# A helical minibinder against a HicB family antitoxin

An arginine on one of the target's strands, followed directly by a second, marks a distinctly basic patch of this binding site. The target is a type II toxin-antitoxin system HicB family antitoxin from Alphaproteobacteria, possibly one domain of it. All structures here were predicted and all outcomes computed at their interfaces, with nothing measured.

Target sequence: MSDACYYALIDREDDGGFTGWIPDLPGISACGRTEQDVYQRLFADARECIHQLIMTGQPLPTARPVSALPQEPTAYRRLLFVIS

Starting binder, 94 residues: MLEELEKLIDELIKELEEAEKKGKVDVKKIKKLLDEIVDKAKGLPSIYLRKFEFIAKTFDEIVEERGGAEITEVENIINAIVEVYDMVVKYYNN

The predicted pose of the binder on its target:
């Protein structure tokens, strides 16, 4: 198994809630009441996604470097380490 | 050796707490601590050493690209270090 690290981007919504997504793992997004809740959901979904890719013999997505992230700042930028 | 790694991890956690109080990350201190962790990890099986090295390299790349790091990035770096440390503890205990 290989180790990987992806960026998670999390923003605060006007209603006080939070939304997040992982640029390099399309289709993974979450919402929640706190930034930490969103991060924890993204973390769990990312690990499940990577596990399923490994189980089906599919290549892991390439993590983009910091310089390739969207230039617009988000409220929070987090690292998702998938350590096996 | 596990006691030495635990002390360094405790120092990382203290640096995160200081960063939260000050609103700013001391990247030089965190880099020094991560380098010390990698150095102490050289006595471990290569699979664990490489994991610590991967995490430390990830931090280096962030600092190189932006001249600094976000508090949330440091938190996630530390959590990853703790995860690898827990693997090492499990290896030596069973």
């Amino acid at each position: 198994m290989s180790d990987a690290c992806y960026y998670a981007l999390i923003d605060r919504e006007d209603d006080g809630g939070f939304t997040g997504w992982i640029p390099d793992l399309p289709g993974i997004s979450a919402c929640g009441r706190t930034e930490q809740d969103v991060y924890q959901r993204l973390f769990a979904d990312a690990r499940e996604c990577i596990h399923q890719l490994i189980m089906t013999g599919q290549p892991l997505p390439t993590a983009r470097p910091v310089s390739a992230l969207p230039q617009e700042p988000t409220a929070y930028r987090r690292l998702l380490f998938v350590i096996s | 050796m596990l006691e030495e790694l635990e002390k360094l991890i405790d120092e990382l956690i203290k640096e995160l707490e200081e960063a939260e109080k000050k609103g700013k990350v001391d990247v030089k201190k965190i880099k020094k601590l991560l380098d010390e962790i990698v150095d102490k990890a050289k006595g471990l099986p290569s699979i664990y050493l490489r994991k610590f090295e991967f995490i430390a390299k990830t931090f280096d790349e962030i600092v190189e690209e932006r001249g600094g790091a976000e508090i949330t990035e440091v938190e996630n770096i530390i959590n990853a270090i703790v995860e690898v440390y827990d693997m090492v503890v499990k290896y030596y205990n069973n």

The binder met the target through its third and fourth helices and the loop between them. Every swap below was made in the binder, and each candidate was built from and compared with the incumbent, the best design so far.

## Phenylalanine 54 to methionine, isoleucine 62 to glutamine

In the third helix, Phe54 lay against target Asp3, Ala4 and Cys5, while Ile62 had no steady partner. In prediction, this mutant looked like a large step backward. No reliable pose emerged, perhaps partly because flexible methionine could not replace a flat ring.

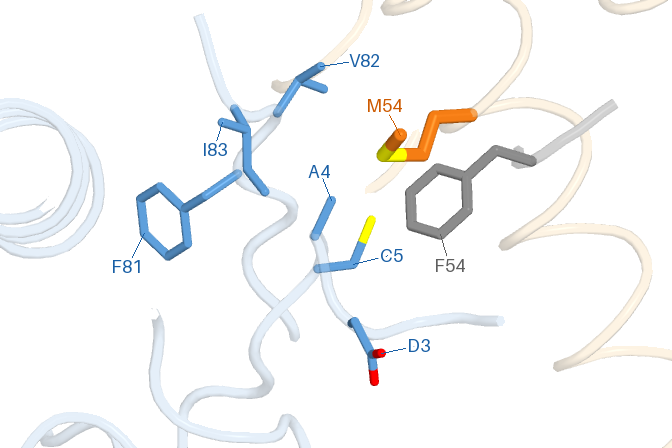
Phenylalanine 54 to methionine near target Asp3, Ala4 and Cys5, with the old side chain gray, the new one orange and target residues blue. Dashes in these pictures mark polar contacts in a single prediction; the text counts only contacts that most of the models share.

## Lysine 51 to glutamate, glutamate 73 to arginine, glutamate 83 to aspartate

Lys51 and Glu83 formed salt bridges with target Asp3 and Arg47, respectively, and Glu73 grazed target Arg77. With these swaps, the modelled complex seemed far more loosely bound. Its arrangement was uncertain. Both charge reversals probably set like charges together, and aspartate shortened the reach toward Arg47.

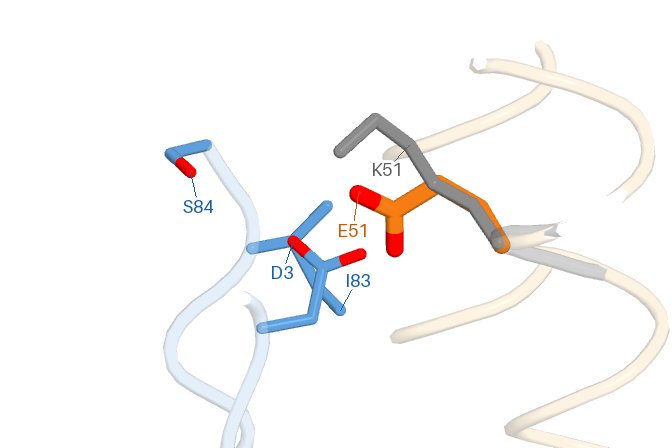
Lysine 51 to glutamate near target Asp3 and Ile83, overlaid on the earlier pose.

## Arginine 66 to glutamate, threonine 72 to aspartate, isoleucine 77 to valine

Arg66, in the third helix, sat near the like charge of target Arg77. Thr72 and Ile77, in the fourth, made no lasting contact. This candidate was predicted to bind more strongly than the incumbent, and replaced it.

Glu66 brushed target Tyr76, Arg77 and Arg78, Asp72 rested on Gln36 and Tyr39, and Val77 just reached Leu80. Relief of repulsion was a plausible reason, though no swap was tested alone.

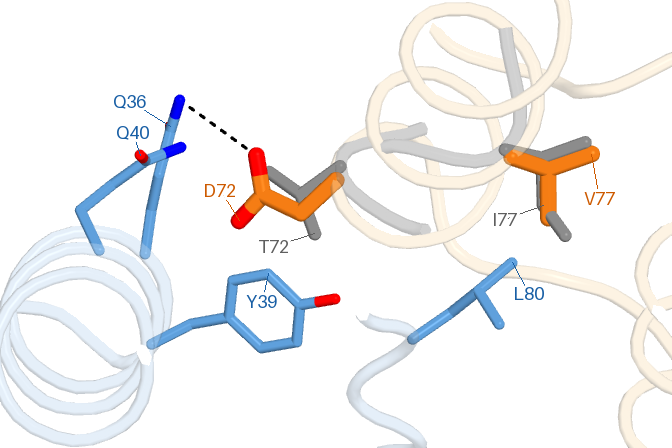
Threonine 72 to aspartate and isoleucine 77 to valine near target Gln36, Tyr39 and Leu80, with the old binder overlaid on the new pose.

## Isoleucine 62 to threonine, glutamate 83 to proline

Ile62 now leaned on target Arg78, and Glu83 still paired with Arg47. The variant's predicted affinity came out far behind the incumbent's. It had no dependable pose. Proline removed the charge and probably disrupted the fourth helix, while threonine offered less nonpolar surface.

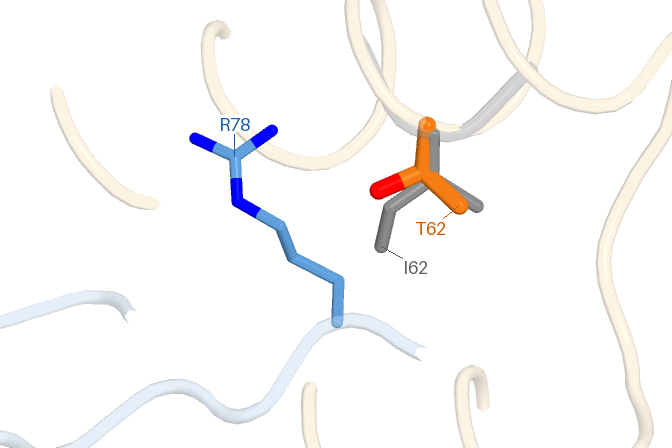
Isoleucine 62 to threonine beside target Arg78, overlaid on the earlier pose.

## Lysine 51 to arginine, isoleucine 62 to glycine, glutamate 75 to glutamine

Lys51 held target Asp3 and hydrogen-bonded to the backbone of target Ile83. Ile62 lay on Arg78, and Glu75 skimmed Gln40. Computed affinity afterward stood far below the incumbent's. The binder could not be placed with confidence, possibly because glycine both removed packing and loosened the helix.

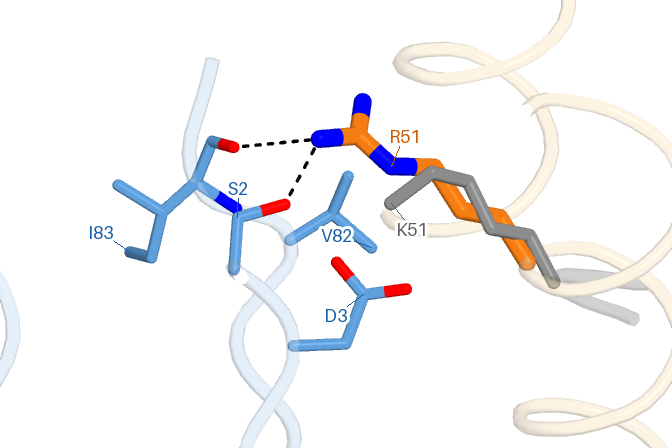
Lysine 51 to arginine near target Asp3 and Ile83.

## Glutamate 61 to lysine, alanine 80 to aspartate

Glu61 formed a salt bridge with target Arg78, and Ala80 sat against target Leu80. Honestly, the mutant's prediction looked like a major setback. No convincing complex formed. Lysine would face a positive charge and aspartate a hydrophobic side chain, so either could have been responsible.

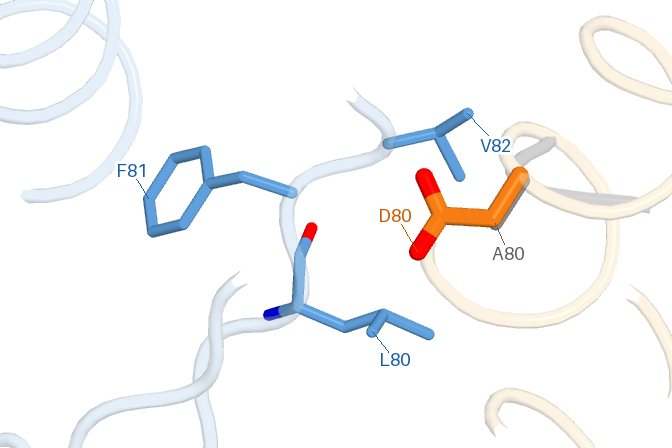
Alanine 80 to aspartate near target Leu80 and Val82, overlaid on the earlier pose.

## Glutamate 66 to lysine, glutamate 83 to valine

Glu66 lightly touched target Tyr76, Arg77 and Arg78, while Glu83 bridged to Arg47. With this pair, the predicted complex seemed more loosely bound.

Lys66 hydrogen-bonded to the Tyr76 backbone but put positive charge back beside Arg77. Val83 met target Val82, and binder Ile55 and Glu65 gained packing on Val82 and Tyr7, respectively. These additions apparently did not repay the repulsion and the lost salt bridge.

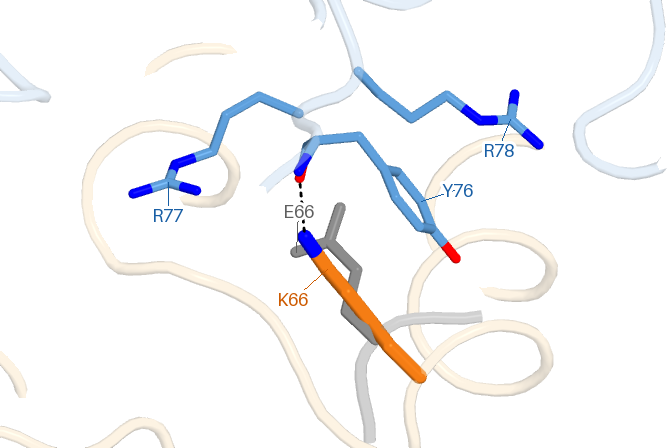
Glutamate 66 to lysine beside target Tyr76, Arg77 and Arg78.

## Valine 77 to leucine, alanine 80 to asparagine

Both fourth-helix residues met target Leu80, Val77 only faintly. The candidate was predicted to bind far more weakly than the incumbent. Its pose was unresolved, and larger side chains, one of them polar, may have fitted poorly against the leucine.

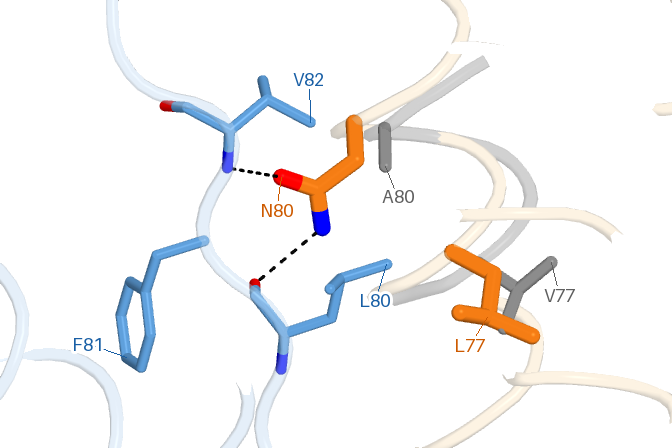
Valine 77 to leucine and alanine 80 to asparagine near target Leu80.

## Lysine 51 to arginine, threonine 58 to serine, glutamate 70 to serine

Lys51 engaged target Asp3 and the Ile83 backbone, Thr58 covered Cys5, and Glu70, in the loop, lay along Arg77. The variant's computed affinity trailed the incumbent's by a wide margin.

Arg51 kept the lysine's interactions and added target Met1. Ser70 still touched Arg77 and hydrogen-bonded to it, while Ser58 only grazed Cys5 and Arg78. Losing threonine's methyl may have mattered, but the contacts did not explain so large a drop.

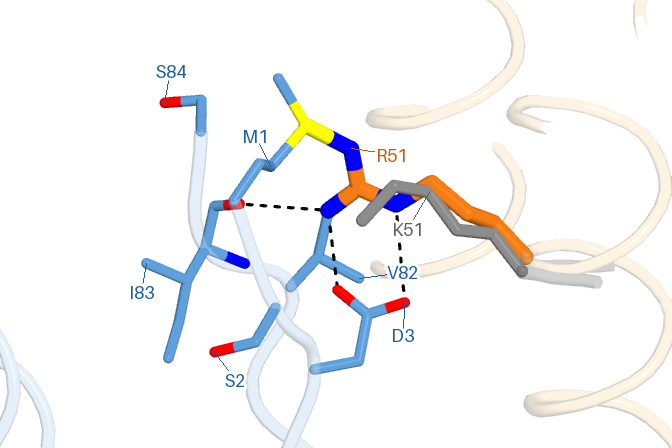
Lysine 51 to arginine near target Met1, Asp3 and Ile83.

## Lysine 51 to alanine, glutamate 66 to alanine

Lys51 paired with target Asp3, and Glu66 bordered Arg77 and its neighbours. Predicted affinity after these swaps stood well below the incumbent's. No trustworthy pose remained, plausibly because the binder had shed complementary charge at separate parts of the site.

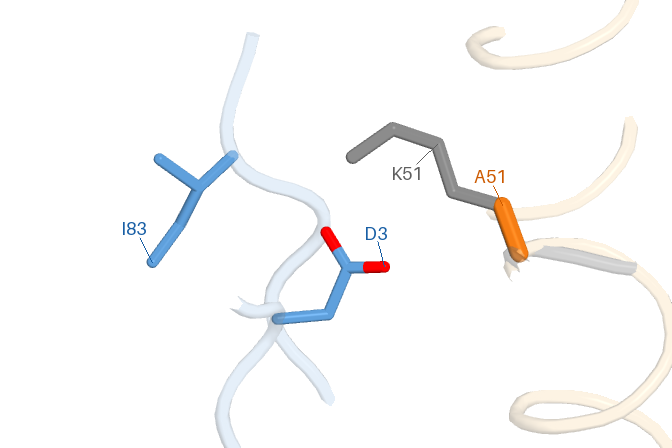
Lysine 51 to alanine near target Asp3 and Ile83, overlaid on the earlier pose.

## Phenylalanine 54 to leucine, isoleucine 62 to glutamine, asparagine 76 to aspartate

Phe54 covered target Asp3, Ala4, Cys5 and Leu80, and Ile62 rested on Arg78. Asn76 hydrogen-bonded to target Tyr39 and the backbone of Leu80, also packing against that leucine. The modelled mutant looked like a long step backward. Its placement was unreliable. The ring's loss may have hurt, and aspartate cannot donate hydrogen bonds as asparagine does.

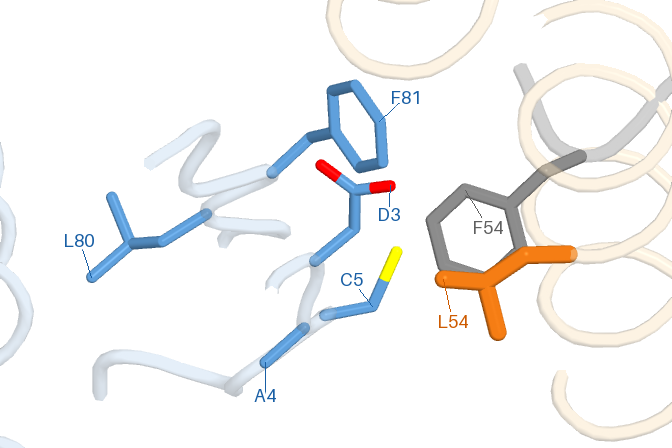
Phenylalanine 54 to leucine near target Asp3, Ala4, Cys5 and Leu80.

## Lysine 51 to tryptophan, glutamate 61 to phenylalanine

These third-helix residues formed salt bridges with target Asp3 and Arg78, respectively. With aromatics in their place, the predicted complex seemed much looser. It settled into no clear pose, suggesting that bulk was no substitute for charge pairing.

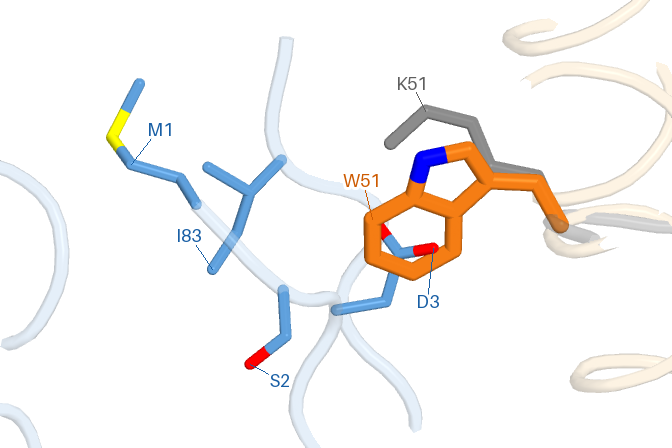
Lysine 51 to tryptophan near target Asp3 and Ile83, overlaid on the earlier pose.

## Threonine 58 to tyrosine, glutamate 61 to aspartate

Thr58 sat on target Cys5, and Glu61 reached Arg78. This binder was computed to bind much more weakly than the incumbent. No credible pose was found. Tyrosine may have crowded the interface, and aspartate may have fallen short of the arginine.

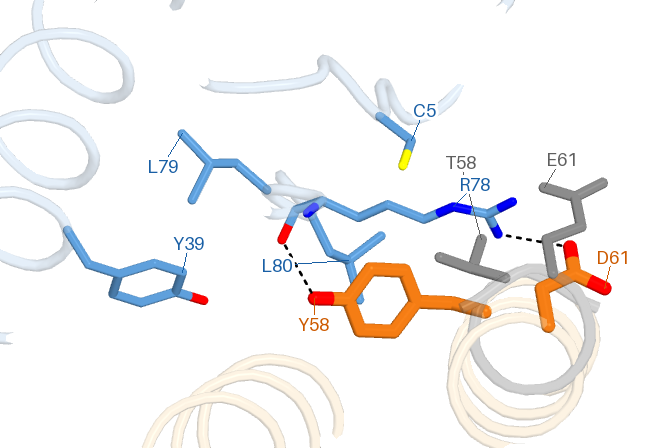
Threonine 58 to tyrosine and glutamate 61 to aspartate near target Cys5 and Arg78.

## Lysine 51 to serine, glutamate 66 to alanine, glutamate 75 to methionine

Lys51 held target Asp3 and Ile83, while Glu66 and Glu75 made glancing contact around Arg77 and Gln40, respectively. The variant's expected affinity came out far behind. Its pose was again uncertain, and serine, like alanine, probably lacked the charge and reach that Asp3 called for.

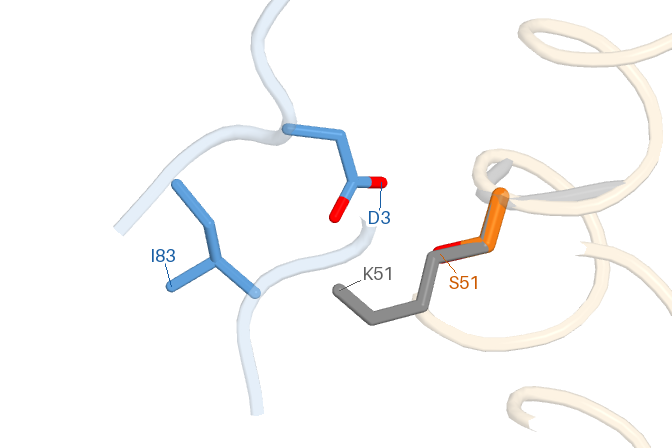
Lysine 51 to serine near target Asp3 and Ile83, overlaid on the earlier pose.

## Alanine 69 to valine, glutamate 70 to methionine

In the loop, Ala69 had no steady target partner and Glu70 lay along target Arg77. Predicted affinity after these swaps stood above the incumbent's, and both were carried forward.

Val69 also lacked a steady partner. Met70 packed on Arg77, which now formed salt bridges with binder Glu66 and Glu73. Methionine may have suited the arginine's hydrocarbon stem while the glutamates met its charge, though valine could have helped by shaping the loop.

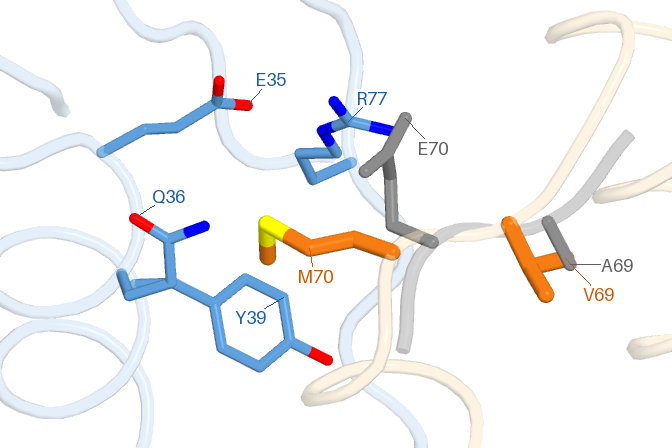
Alanine 69 to valine and glutamate 70 to methionine near target Tyr39 and Arg77.

## Phenylalanine 54 to valine, methionine 70 to arginine, glutamate 73 to tyrosine

Phe54 lay across target Asp3, Ala4 and Cys5, while Met70 and Glu73 held Arg77. In prediction, the mutant looked like a steep decline. It gave no secure pose, probably reflecting some mix of reduced packing, a lost salt bridge and repulsion from Arg77.

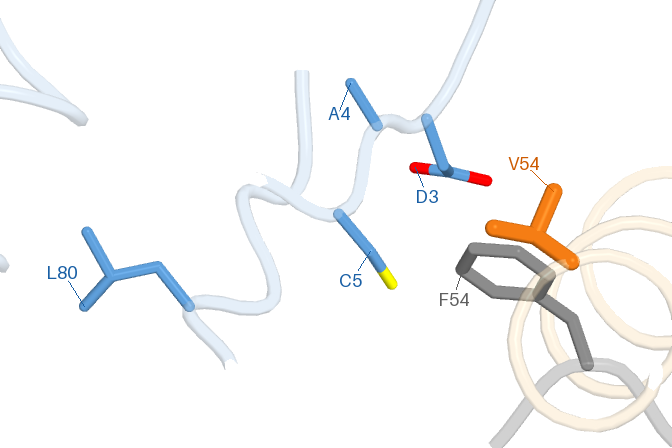
Phenylalanine 54 to valine near target Asp3, Ala4 and Cys5.

## Asparagine 76 to lysine, alanine 80 to valine

Asn76 hydrogen-bonded to target Tyr39, and Ala80 no longer had a steady contact. With these swaps, the modelled complex seemed far more loosely bound.

Lys76 lay on target Tyr39 and Phe43 and hydrogen-bonded to Gln40, while Val80 met Leu80 and Val82. However, binder Phe54 lost Cys5 and Glu66 lost its bridge to Arg77. The added bulk may have shifted the binder off those partners.

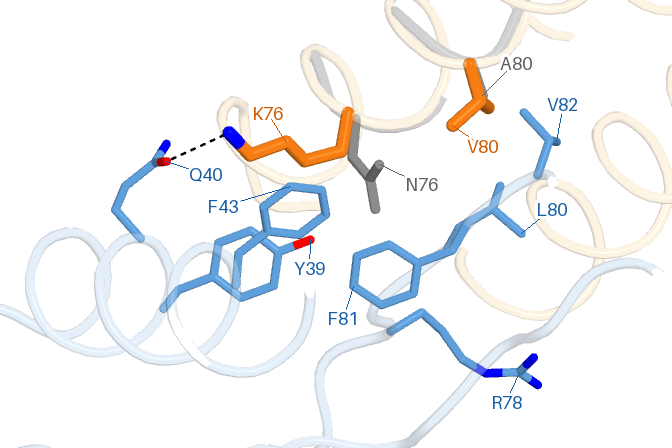
Asparagine 76 to lysine and alanine 80 to valine near target Tyr39, Gln40, Phe43, Leu80 and Val82.

## The final design

The best design carried arginine 66 to glutamate, alanine 69 to valine, glutamate 70 to methionine, threonine 72 to aspartate and isoleucine 77 to valine. It was predicted to bind far better than the start, with a confidently modelled interface.

Final sequence: MLEELEKLIDELIKELEEAEKKGKVDVKKIKKLLDEIVDKAKGLPSIYLRKFEFIAKTFDEIVEEEGGVMIDEVENVINAIVEVYDMVVKYYNN

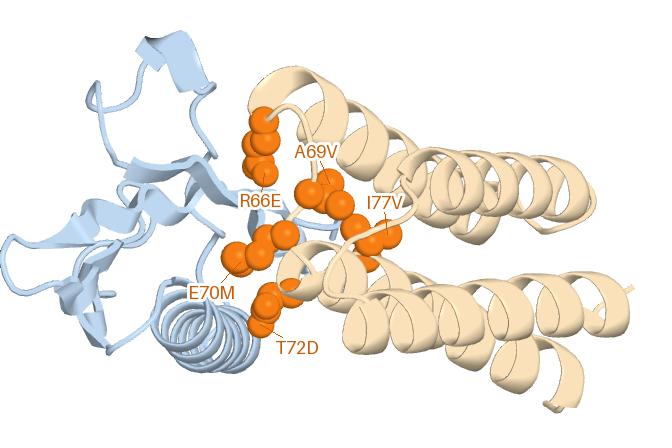
The final complex, with the target pale blue, the binder pale orange and side chains that differ from the start as orange spheres.

## What this target wants from a binder

The predictions favored surrounding target Arg77 with glutamates at binder positions 66 and 73 and a long nonpolar side chain at 70. They also favored Lys51 opposite target Asp3 and Glu83 opposite target Arg47. Packing came from the Phe54 ring over target Asp3, Ala4 and Cys5, compact Thr58 on Cys5, and Met87 on target Ile83, though Met87 was never varied. Asn76 supplied a hydrogen bond to target Tyr39.

The predictions disfavored positive charge near target Arg77 and Arg78, loss of the salt bridges or the ring, larger side chains at binder positions 58, 76 and 80, and proline or glycine in the contacting helices. Glu61 and Ile62 also seemed worth keeping, although their contacts with Arg78 did not persist. Because swaps always came in groups, each preference remains an inference.